Edits to an antibody Fv against a bacterial toxin

The starting design was a 234-residue antibody Fv that sat across strands, loops and a C-terminal helix of its target, a bacterial toxin. All structures and binding effects described here were predicted, and none was measured.

Target: MARFEYNSEKSKTNKERHGIDFDEARELWEGTHVIIPAKNVLGENRYAILGLVRKRVHMAIYTERGAGIRIISCHKADKRWVNLYEKSIKG

Starting design: VH: EVQLVQSGAEVKKPGESLKISCQAFGYDIIYSPMEWIRQMPGQGLEWIGLIFPLASVINYNENFKGQATLSADKSSSTAYLQWSSLKASDTAMYFCARKVIVTNRRGLKNYWGQGTMVTVSS VL: DVVMTQTPLSLPVTPGEPASISCTSGQSVDDIFGNNRLHWYLQKPGQSPKLLIYKTSNRASGVPDRFSGSGSGTDFTLKISRVEAEDVGVYFCSQQGVYSQTFGQGTKLEIK

Predicted structure:
């Protein structure tokens, strides 16, 4: 049933720092998005997703846990990642 | 228009090393993952590994760890595959390919280099 | 590693006749949302592989509609409704992971 999981305290902190919580971050998976590898932590494969939230490119870091997604962080994408997203969508 | 242009064919002796280049046009290689694939004569495709400089990610096929080394140079927009201590069985066509994973979108294009033939013989 | 198995490995076809290639995996290639990145490539003699079908059933740009793909989970099929001489080459299925990619052994389509 649960397709998304996250630490509720981290989601709250992410909202305070970046203006987005992890419930809002789910929107990244609903629209056109780009998935790319992210740097592994402690032997765990991590992924970056780039997509639109409130009409702005955002990036979330996540990992897979069983049949679900664990969101680790989310913020507006900087220029480098926006360029990657836009070029990926065009081509 | 994206293009990947690889260095020319090479003839090598067993024990020598190899360094193949793949120069990207139409985009900056630092900002997109790139894969390397080889094809031994008359055989199928073997995935060698992936490099994504922006995220500091390099991942190798377990069978080629210790032999293959991937790198990229931002200033020349060129990726490299190095192969140490070549054997006759490493004779193959080597390809680079841009990796793009776009979900919920149509129109994905194919971005492979033209291939570099490497012949290893005594 | 996910193993991708193609059948047949050799496919002689009379021009104008249909062709069908099967690709099976040892594990489901669907992602956690039930989507997959199962692709088909055609490698014509002397060329690099070129994308033919992506995400199971979507034709790449410039690919004729006589090519179609279908399947889900572990079983996928490429069909050519009427084979033409230009279709000769080796067909590969591929599972595209985020960190890696796995290819089937290839199916050599020939005119008999």

Numbering is sequential along each chain. Binder residues are labelled heavy or light, and all others are the target's.

Heavy Phe52 lay among Ile36, Pro37, Trp81 and Leu84, with heavy Tyr31 and Leu54 against the helix nearby. The third heavy loop paired its backbone with His33 and Ile35. Light Ile32 and Phe33 met Ile69, while light Val98 and Tyr99 covered Pro37 and Tyr47.

The first mutant combined heavy I101M and light I32L. The heavy isoleucine had paired with Ile35, and the light one had touched Ala67, Gly68 and Ile69. It was predicted to bind more tightly and became the running best. The methionine moved to Ile36, the leucine traded Gly68 for Glu64, and heavy Asn104 gained a hydrogen bond to the His33 backbone. Either nonpolar replacement may have improved the fit.

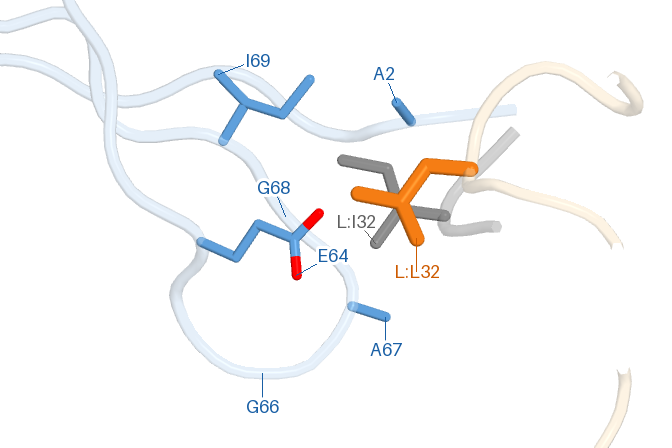
Light I32L is shown near Glu64, Ala67 and Ile69, with the old side chain gray, the new one orange and target residues blue. Dashes in these pictures mark polar contacts in a single prediction; the text counts only contacts that most of the models share.

Heavy Y31F and light F33M changed a tyrosine resting on Arg80 and a phenylalanine touching Ala2, Trp29 and Ile69. The pair was predicted to be neutral and was not kept. Heavy Phe31 still met Arg80, suggesting that the hydroxyl mattered little, while light Met33 held only Trp29.

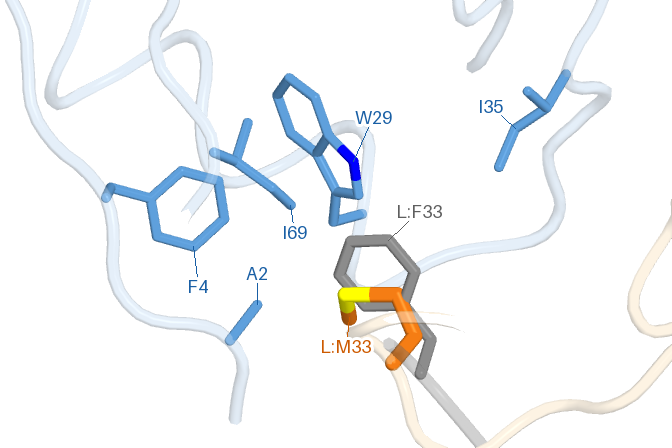
Light F33M is shown beside Ala2, Trp29 and Ile69.

Next came heavy S56R, V102Y and N104D with light Y99D. The serine and valine had only grazed the target, the asparagine had hydrogen-bonded to Gly31 and His33, and the tyrosine to Ala38, Asn40 and Arg46. Predicted binding was about the same, so the running best stood. Light Asp99 lost those bonds and heavy Arg56 found no partner, but heavy Tyr102 paired with Ile35 and heavy Asp104 held His33. Gains may have offset losses.

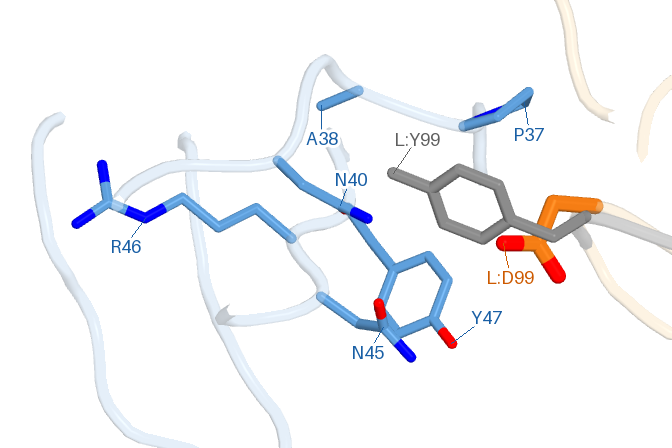
Light Y99D is shown with Pro37, Asn40 and Tyr47.

Heavy L108E and light R37Y replaced a leucine against Ser88 and Gly91 and an arginine bonded to the Ile35 backbone. They were predicted to be harmless but were not carried forward. The glutamate retained only Gly91 and the tyrosine made no lasting contact, so the lost interactions probably contributed little.

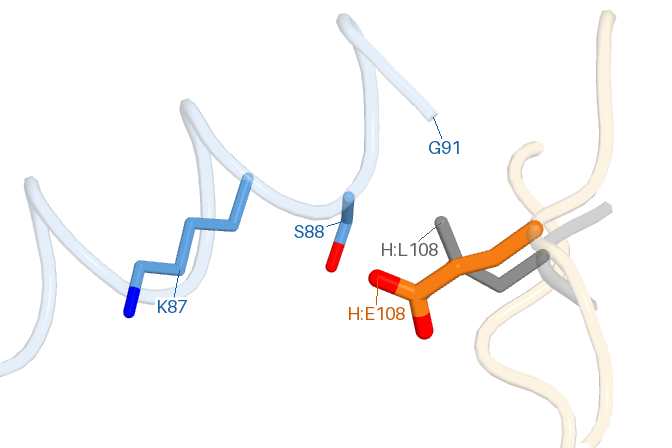
Heavy L108E is shown near Ser88 and Gly91.

Heavy V57I and T103L came with light F33I and V98M. The old heavy residues had touched Pro37, Ala38, Ser88 and Ile89, and the light ones the patches around Trp29 and Tyr47. This mutant was predicted to bind worse and was dropped. Heavy Ile57 added Lys39 and light Met98 added Ile35, but light Ile33 kept only Trp29, heavy Leu103 disengaged and heavy Asn104 lost hydrogen bonds. Disturbance of the third heavy loop may have outweighed the added packing.

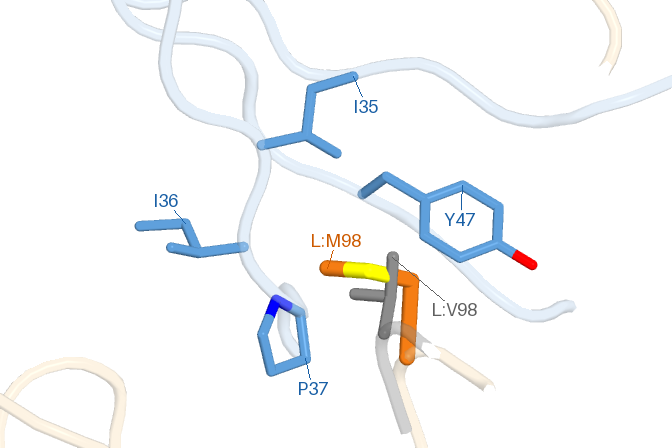
Light V98M is shown against Ile35, Ile36, Pro37 and Tyr47.

Heavy Y31R, L54F and T103I altered residues lying along the helix, at Arg80, Trp81, Ser88 and Ile89. Together they were predicted to be deleterious and were discarded. Neither the arginine nor the phenylalanine held Arg80, and although the isoleucine met His33, Val34 and Ile89, heavy Asn104 again lost bonds. A positive charge near Arg80 may also have been unfavorable.

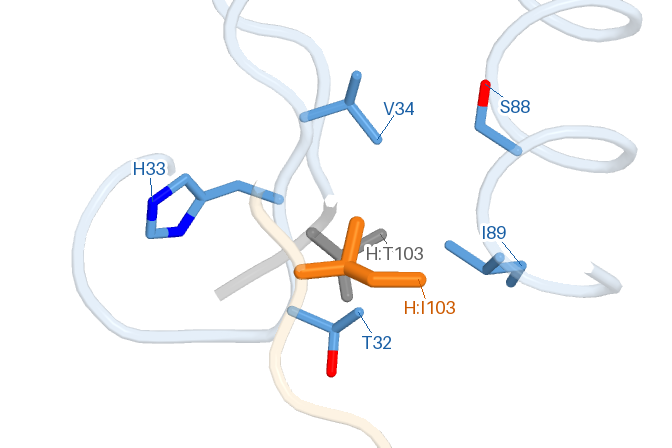
Heavy T103I is shown among His33, Val34, Ser88 and Ile89.

Heavy R105K and light L32R changed an arginine on Thr32 and a leucine on Glu64, Ala67 and Ile69. They were predicted to be neutral, leaving the running best in place. The lysine shifted to Ile89, and light Arg32 formed a salt bridge with Glu64 and bonds to the Ala2 and Gly66 backbones. These may only have repaid the cost of taking a charge out of water.

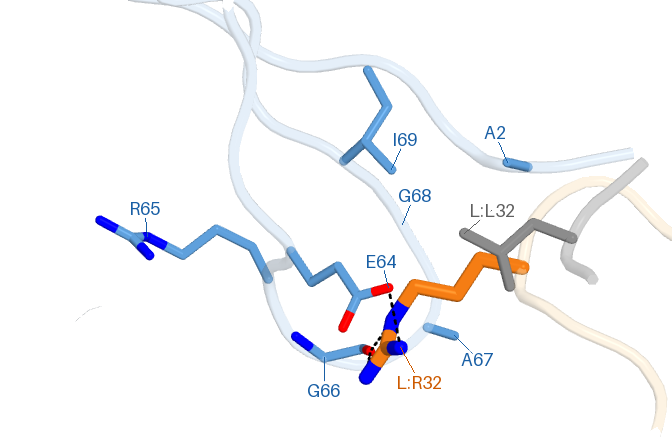
Light L32R is shown with Ala2, Glu64 and Gly66.

Another mutant carried heavy F52R, V57N and L108V with light Y99L. The phenylalanine had filled the space between Ile36 and Trp81, the valine and tyrosine had both met Pro37, and the leucine had touched Ser88 and Gly91. It was predicted to bind far more weakly and was dropped. No reliable pose emerged, so contacts could not explain the loss, though placing arginine in a nonpolar patch was a plausible cause.

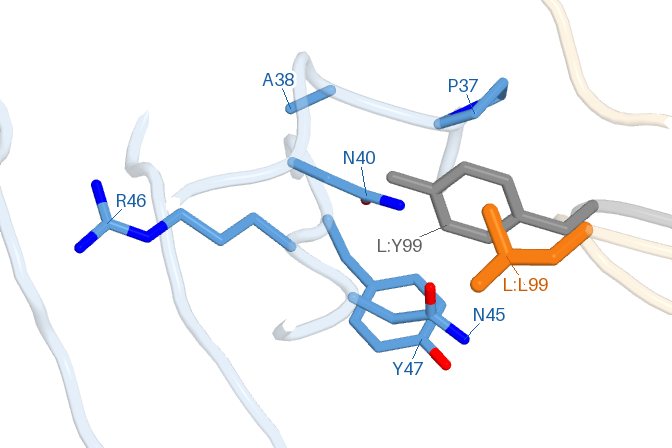
Light Y99L is shown near Pro37 and Tyr47, with the mutant laid onto the earlier design's pose.

Heavy G107D and L108N, with light F33L, replaced a glycine grazing Gly91, the leucine on Ser88 and Gly91, and the ring on Ala2, Trp29 and Ile69. The set was predicted to be harmless but was not adopted. Neither new heavy residue held the target, and light Leu33 kept only Trp29, again suggesting tolerant sites.

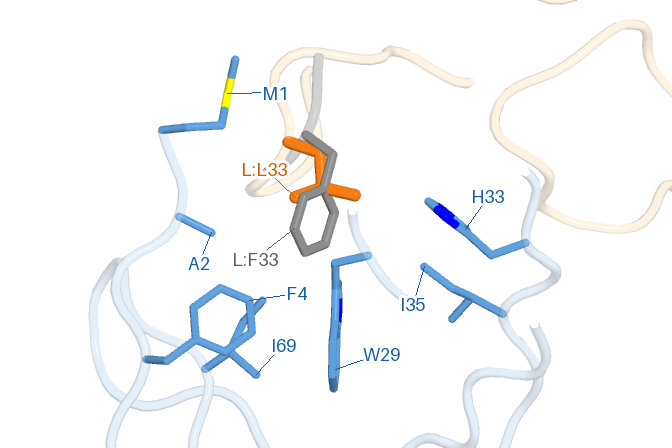
Light F33L is shown beside Ala2, Trp29 and Ile69.

Light R37Q and Y99R changed the arginine bonded to Ile35 and the tyrosine spanning Pro37, Asn40, Asn45 and Tyr47. The mutant was predicted to bind about as well, and the running best stayed. The glutamine made no stable contact. Light Arg99 packed only against Pro37 but preserved the tyrosine's hydrogen bonds, which perhaps sufficed.

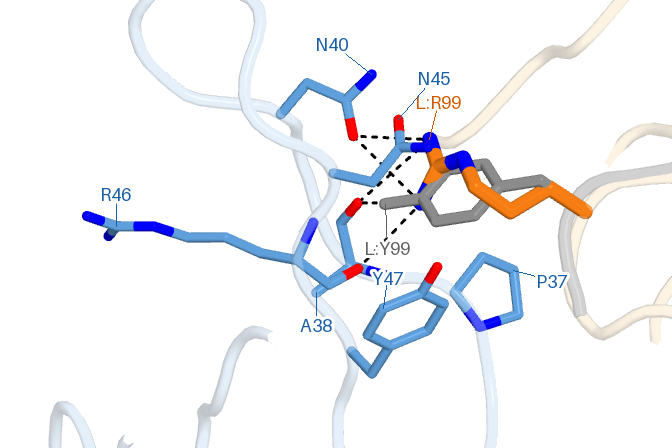
Light Y99R is shown with Pro37, Ala38, Asn40 and Arg46.

Heavy L108Y joined light R37Y and V98P. The leucine had touched Ser88 and Gly91, the arginine Ile35, and the valine Ile36, Pro37 and Tyr47. The combination was predicted to be harmful and was set aside. Neither tyrosine engaged, the proline held only Ile35 and Tyr47, and heavy Met101 left Ile36. Light R37Y had appeared in a neutral mutant, so the rigid proline or bulky heavy Tyr108 seemed the likelier cause.

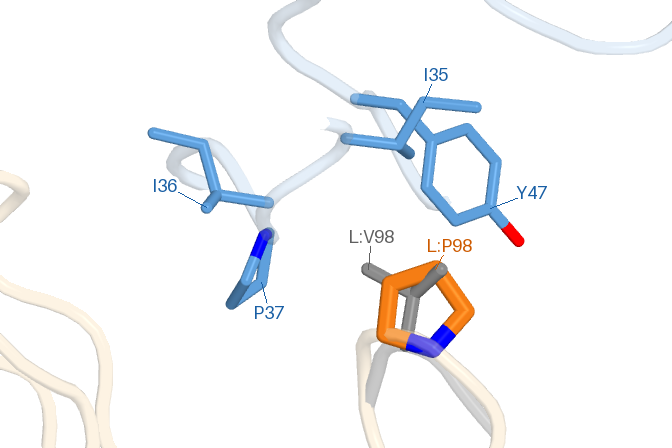
Light V98P is shown against Ile35, Ile36, Pro37 and Tyr47.

Heavy I30T and F52L came with light Y99H. The isoleucine had made no lasting contact, the phenylalanine had touched Ile36, Pro37, Trp81 and Leu84, and the tyrosine had bonded to Ala38, Asn40 and Arg46. This mutant was predicted to bind better and became the running best. Heavy Thr30 stayed clear, heavy Leu52 touched only Ile36, and light His99 kept Pro37, Asn45, Tyr47 and the Arg46 bond. Heavy Tyr31 gained Asn83 and Leu84, and heavy Leu54 also reached Leu84. The smaller side chains may have let these neighbors settle against the helix.

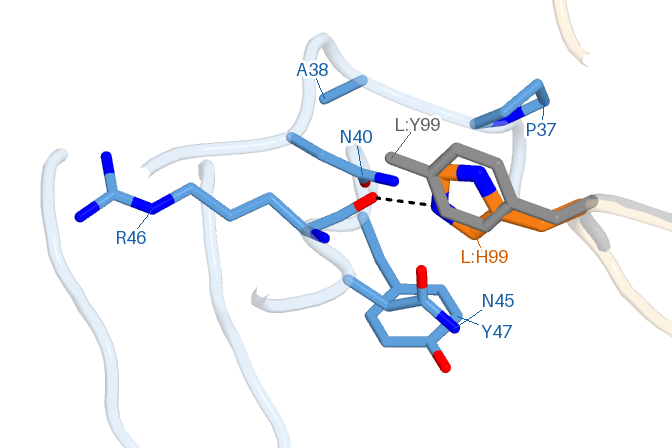
Light Y99H is shown with Pro37, Asn45, Arg46 and Tyr47.

Heavy S32A, P33V, V100N and T103S changed three residues without stable contacts and a threonine that now just brushed Ser88 and Ile89. They were predicted to be beneficial, and all entered the running best. The alanine and asparagine stayed off the target and the valine grazed Pro37, but heavy Ser103 paired backbones with His33, as heavy Met101 did with Ile35. The edits probably helped the loop align with the strand, though none was tested alone.

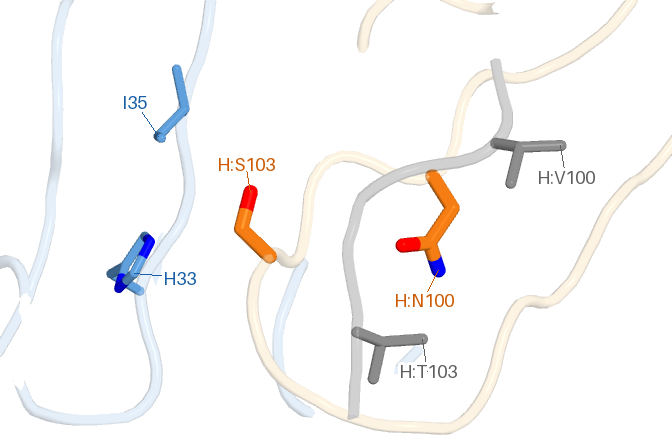
Heavy T103S and V100N are shown near His33 and Ile35, with the old binder laid onto the new pose.

Heavy Y31M, L54G, R98S and V102A replaced the tyrosine and leucine around Arg80 and Leu84, an arginine bonded to Gly91, and a valine on Ser88 and Ile89. The mutant was predicted to bind far worse and was discarded. The methionine kept only Lys87, the glycine scarcely reached the helix and the serine lost Gly91, while the alanine kept its partners. Heavy Met101 also lost its Ile35 pairing. Reduced helix coverage probably outweighed a new salt bridge from heavy Asp28 to Lys87.

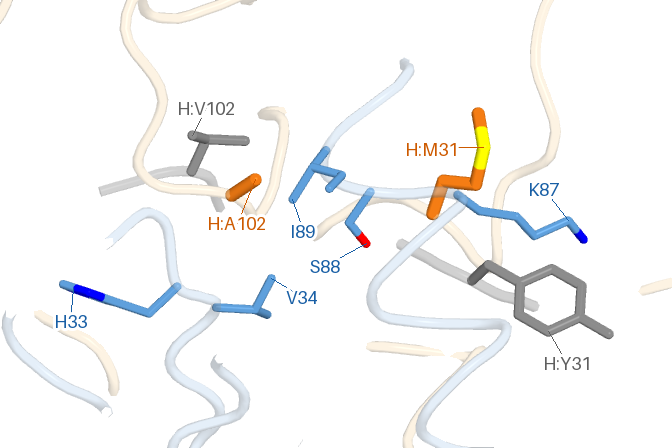
Heavy Y31M and V102A are shown near Lys87, Ser88 and Ile89, with the old binder laid onto the new pose.

Heavy V102R accompanied three reversions, heavy L52F, heavy S103T and light H99Y. The valine had touched Ser88 and Ile89, the leucine Ile36, the serine His33, and the histidine the Tyr47 patch. The mutant was predicted to bind more weakly and was not kept. Both restored rings regained contacts, but heavy Arg102 left the helix for Ile35, heavy Tyr31 lost Lys87, heavy Ala55 lost Trp81 and heavy Arg98 lost Gly91. Local gains seemed to come at the expense of the wider fit.

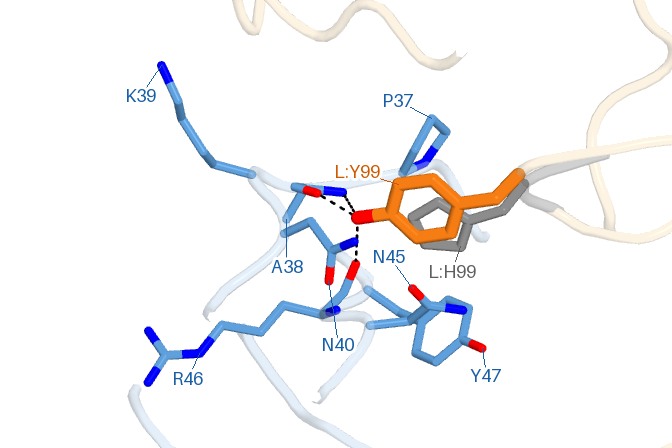
Light H99Y is shown with Pro37, Ala38, Arg46 and Tyr47.

Heavy L52F and L54Y put rings in place of the leucine on Ile36 and the leucine on Arg80, Trp81 and Leu84. The pair was predicted to be deleterious, and the running best stood. The phenylalanine added Trp81, but the tyrosine held only Trp81, and heavy Tyr31 lost Asn83 and Lys87. The added bulk may have pushed these loops off the helix.

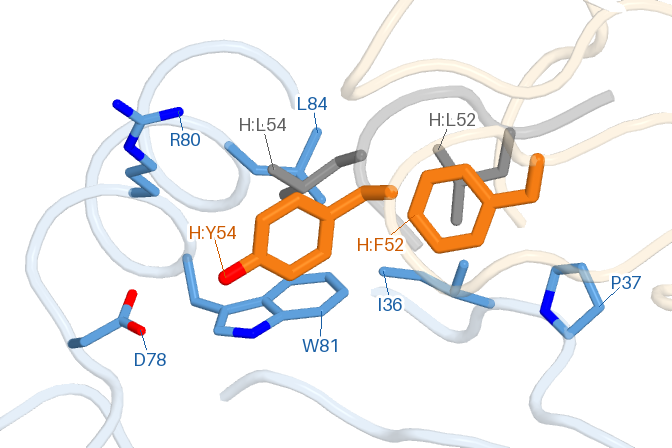
Heavy L54Y and L52F are shown among Ile36, Arg80, Trp81 and Leu84.

The overall best carried heavy I30T, S32A, P33V, F52L, V100N, I101M and T103S with light I32L and Y99H. It was predicted to bind far more tightly than the starting design, with a confidently modelled interface.

Final design: VH: EVQLVQSGAEVKKPGESLKISCQAFGYDITYAVMEWIRQMPGQGLEWIGLILPLASVINYNENFKGQATLSADKSSSTAYLQWSSLKASDTAMYFCARKNMVSNRRGLKNYWGQGTMVTVSS VL: DVVMTQTPLSLPVTPGEPASISCTSGQSVDDLFGNNRLHWYLQKPGQSPKLLIYKTSNRASGVPDRFSGSGSGTDFTLKISRVEAEDVGVYFCSQQGVHSQTFGQGTKLEIK

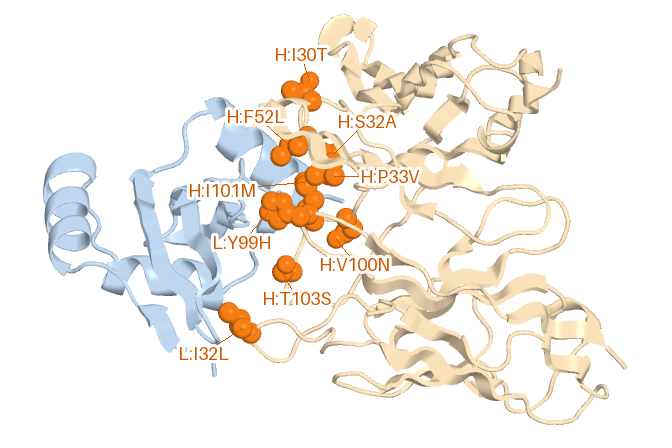
The final complex is shown with the target pale blue, the binder pale orange and side chains that differ from the start as orange spheres.

The predictions favored a binder that covered the target's helix while pairing backbones with His33 and Ile35. On the helix, that meant an aromatic ring at heavy 31, leucine at heavy 54 and a compact nonpolar residue at heavy 102, with leucine at heavy 52 on nearby Ile36. The pairing came from methionine at heavy 101 and a small serine at heavy 103. Light Val98 and His99 covered Pro37 and Tyr47, although light 99, like light 32, 33 and 37, tolerated varied side chains.

The mutants predicted to bind worse argued against arginine at heavy 52, glycine or rings at heavy 54, losing the ring at heavy 31, leucine or isoleucine at heavy 103, and proline or methionine at light 98. Because edits always came in groups, each preference remained an inference. Overall, the predictions favored side chains sized to let neighboring loops sit close, and extra salt bridges came with no net gain.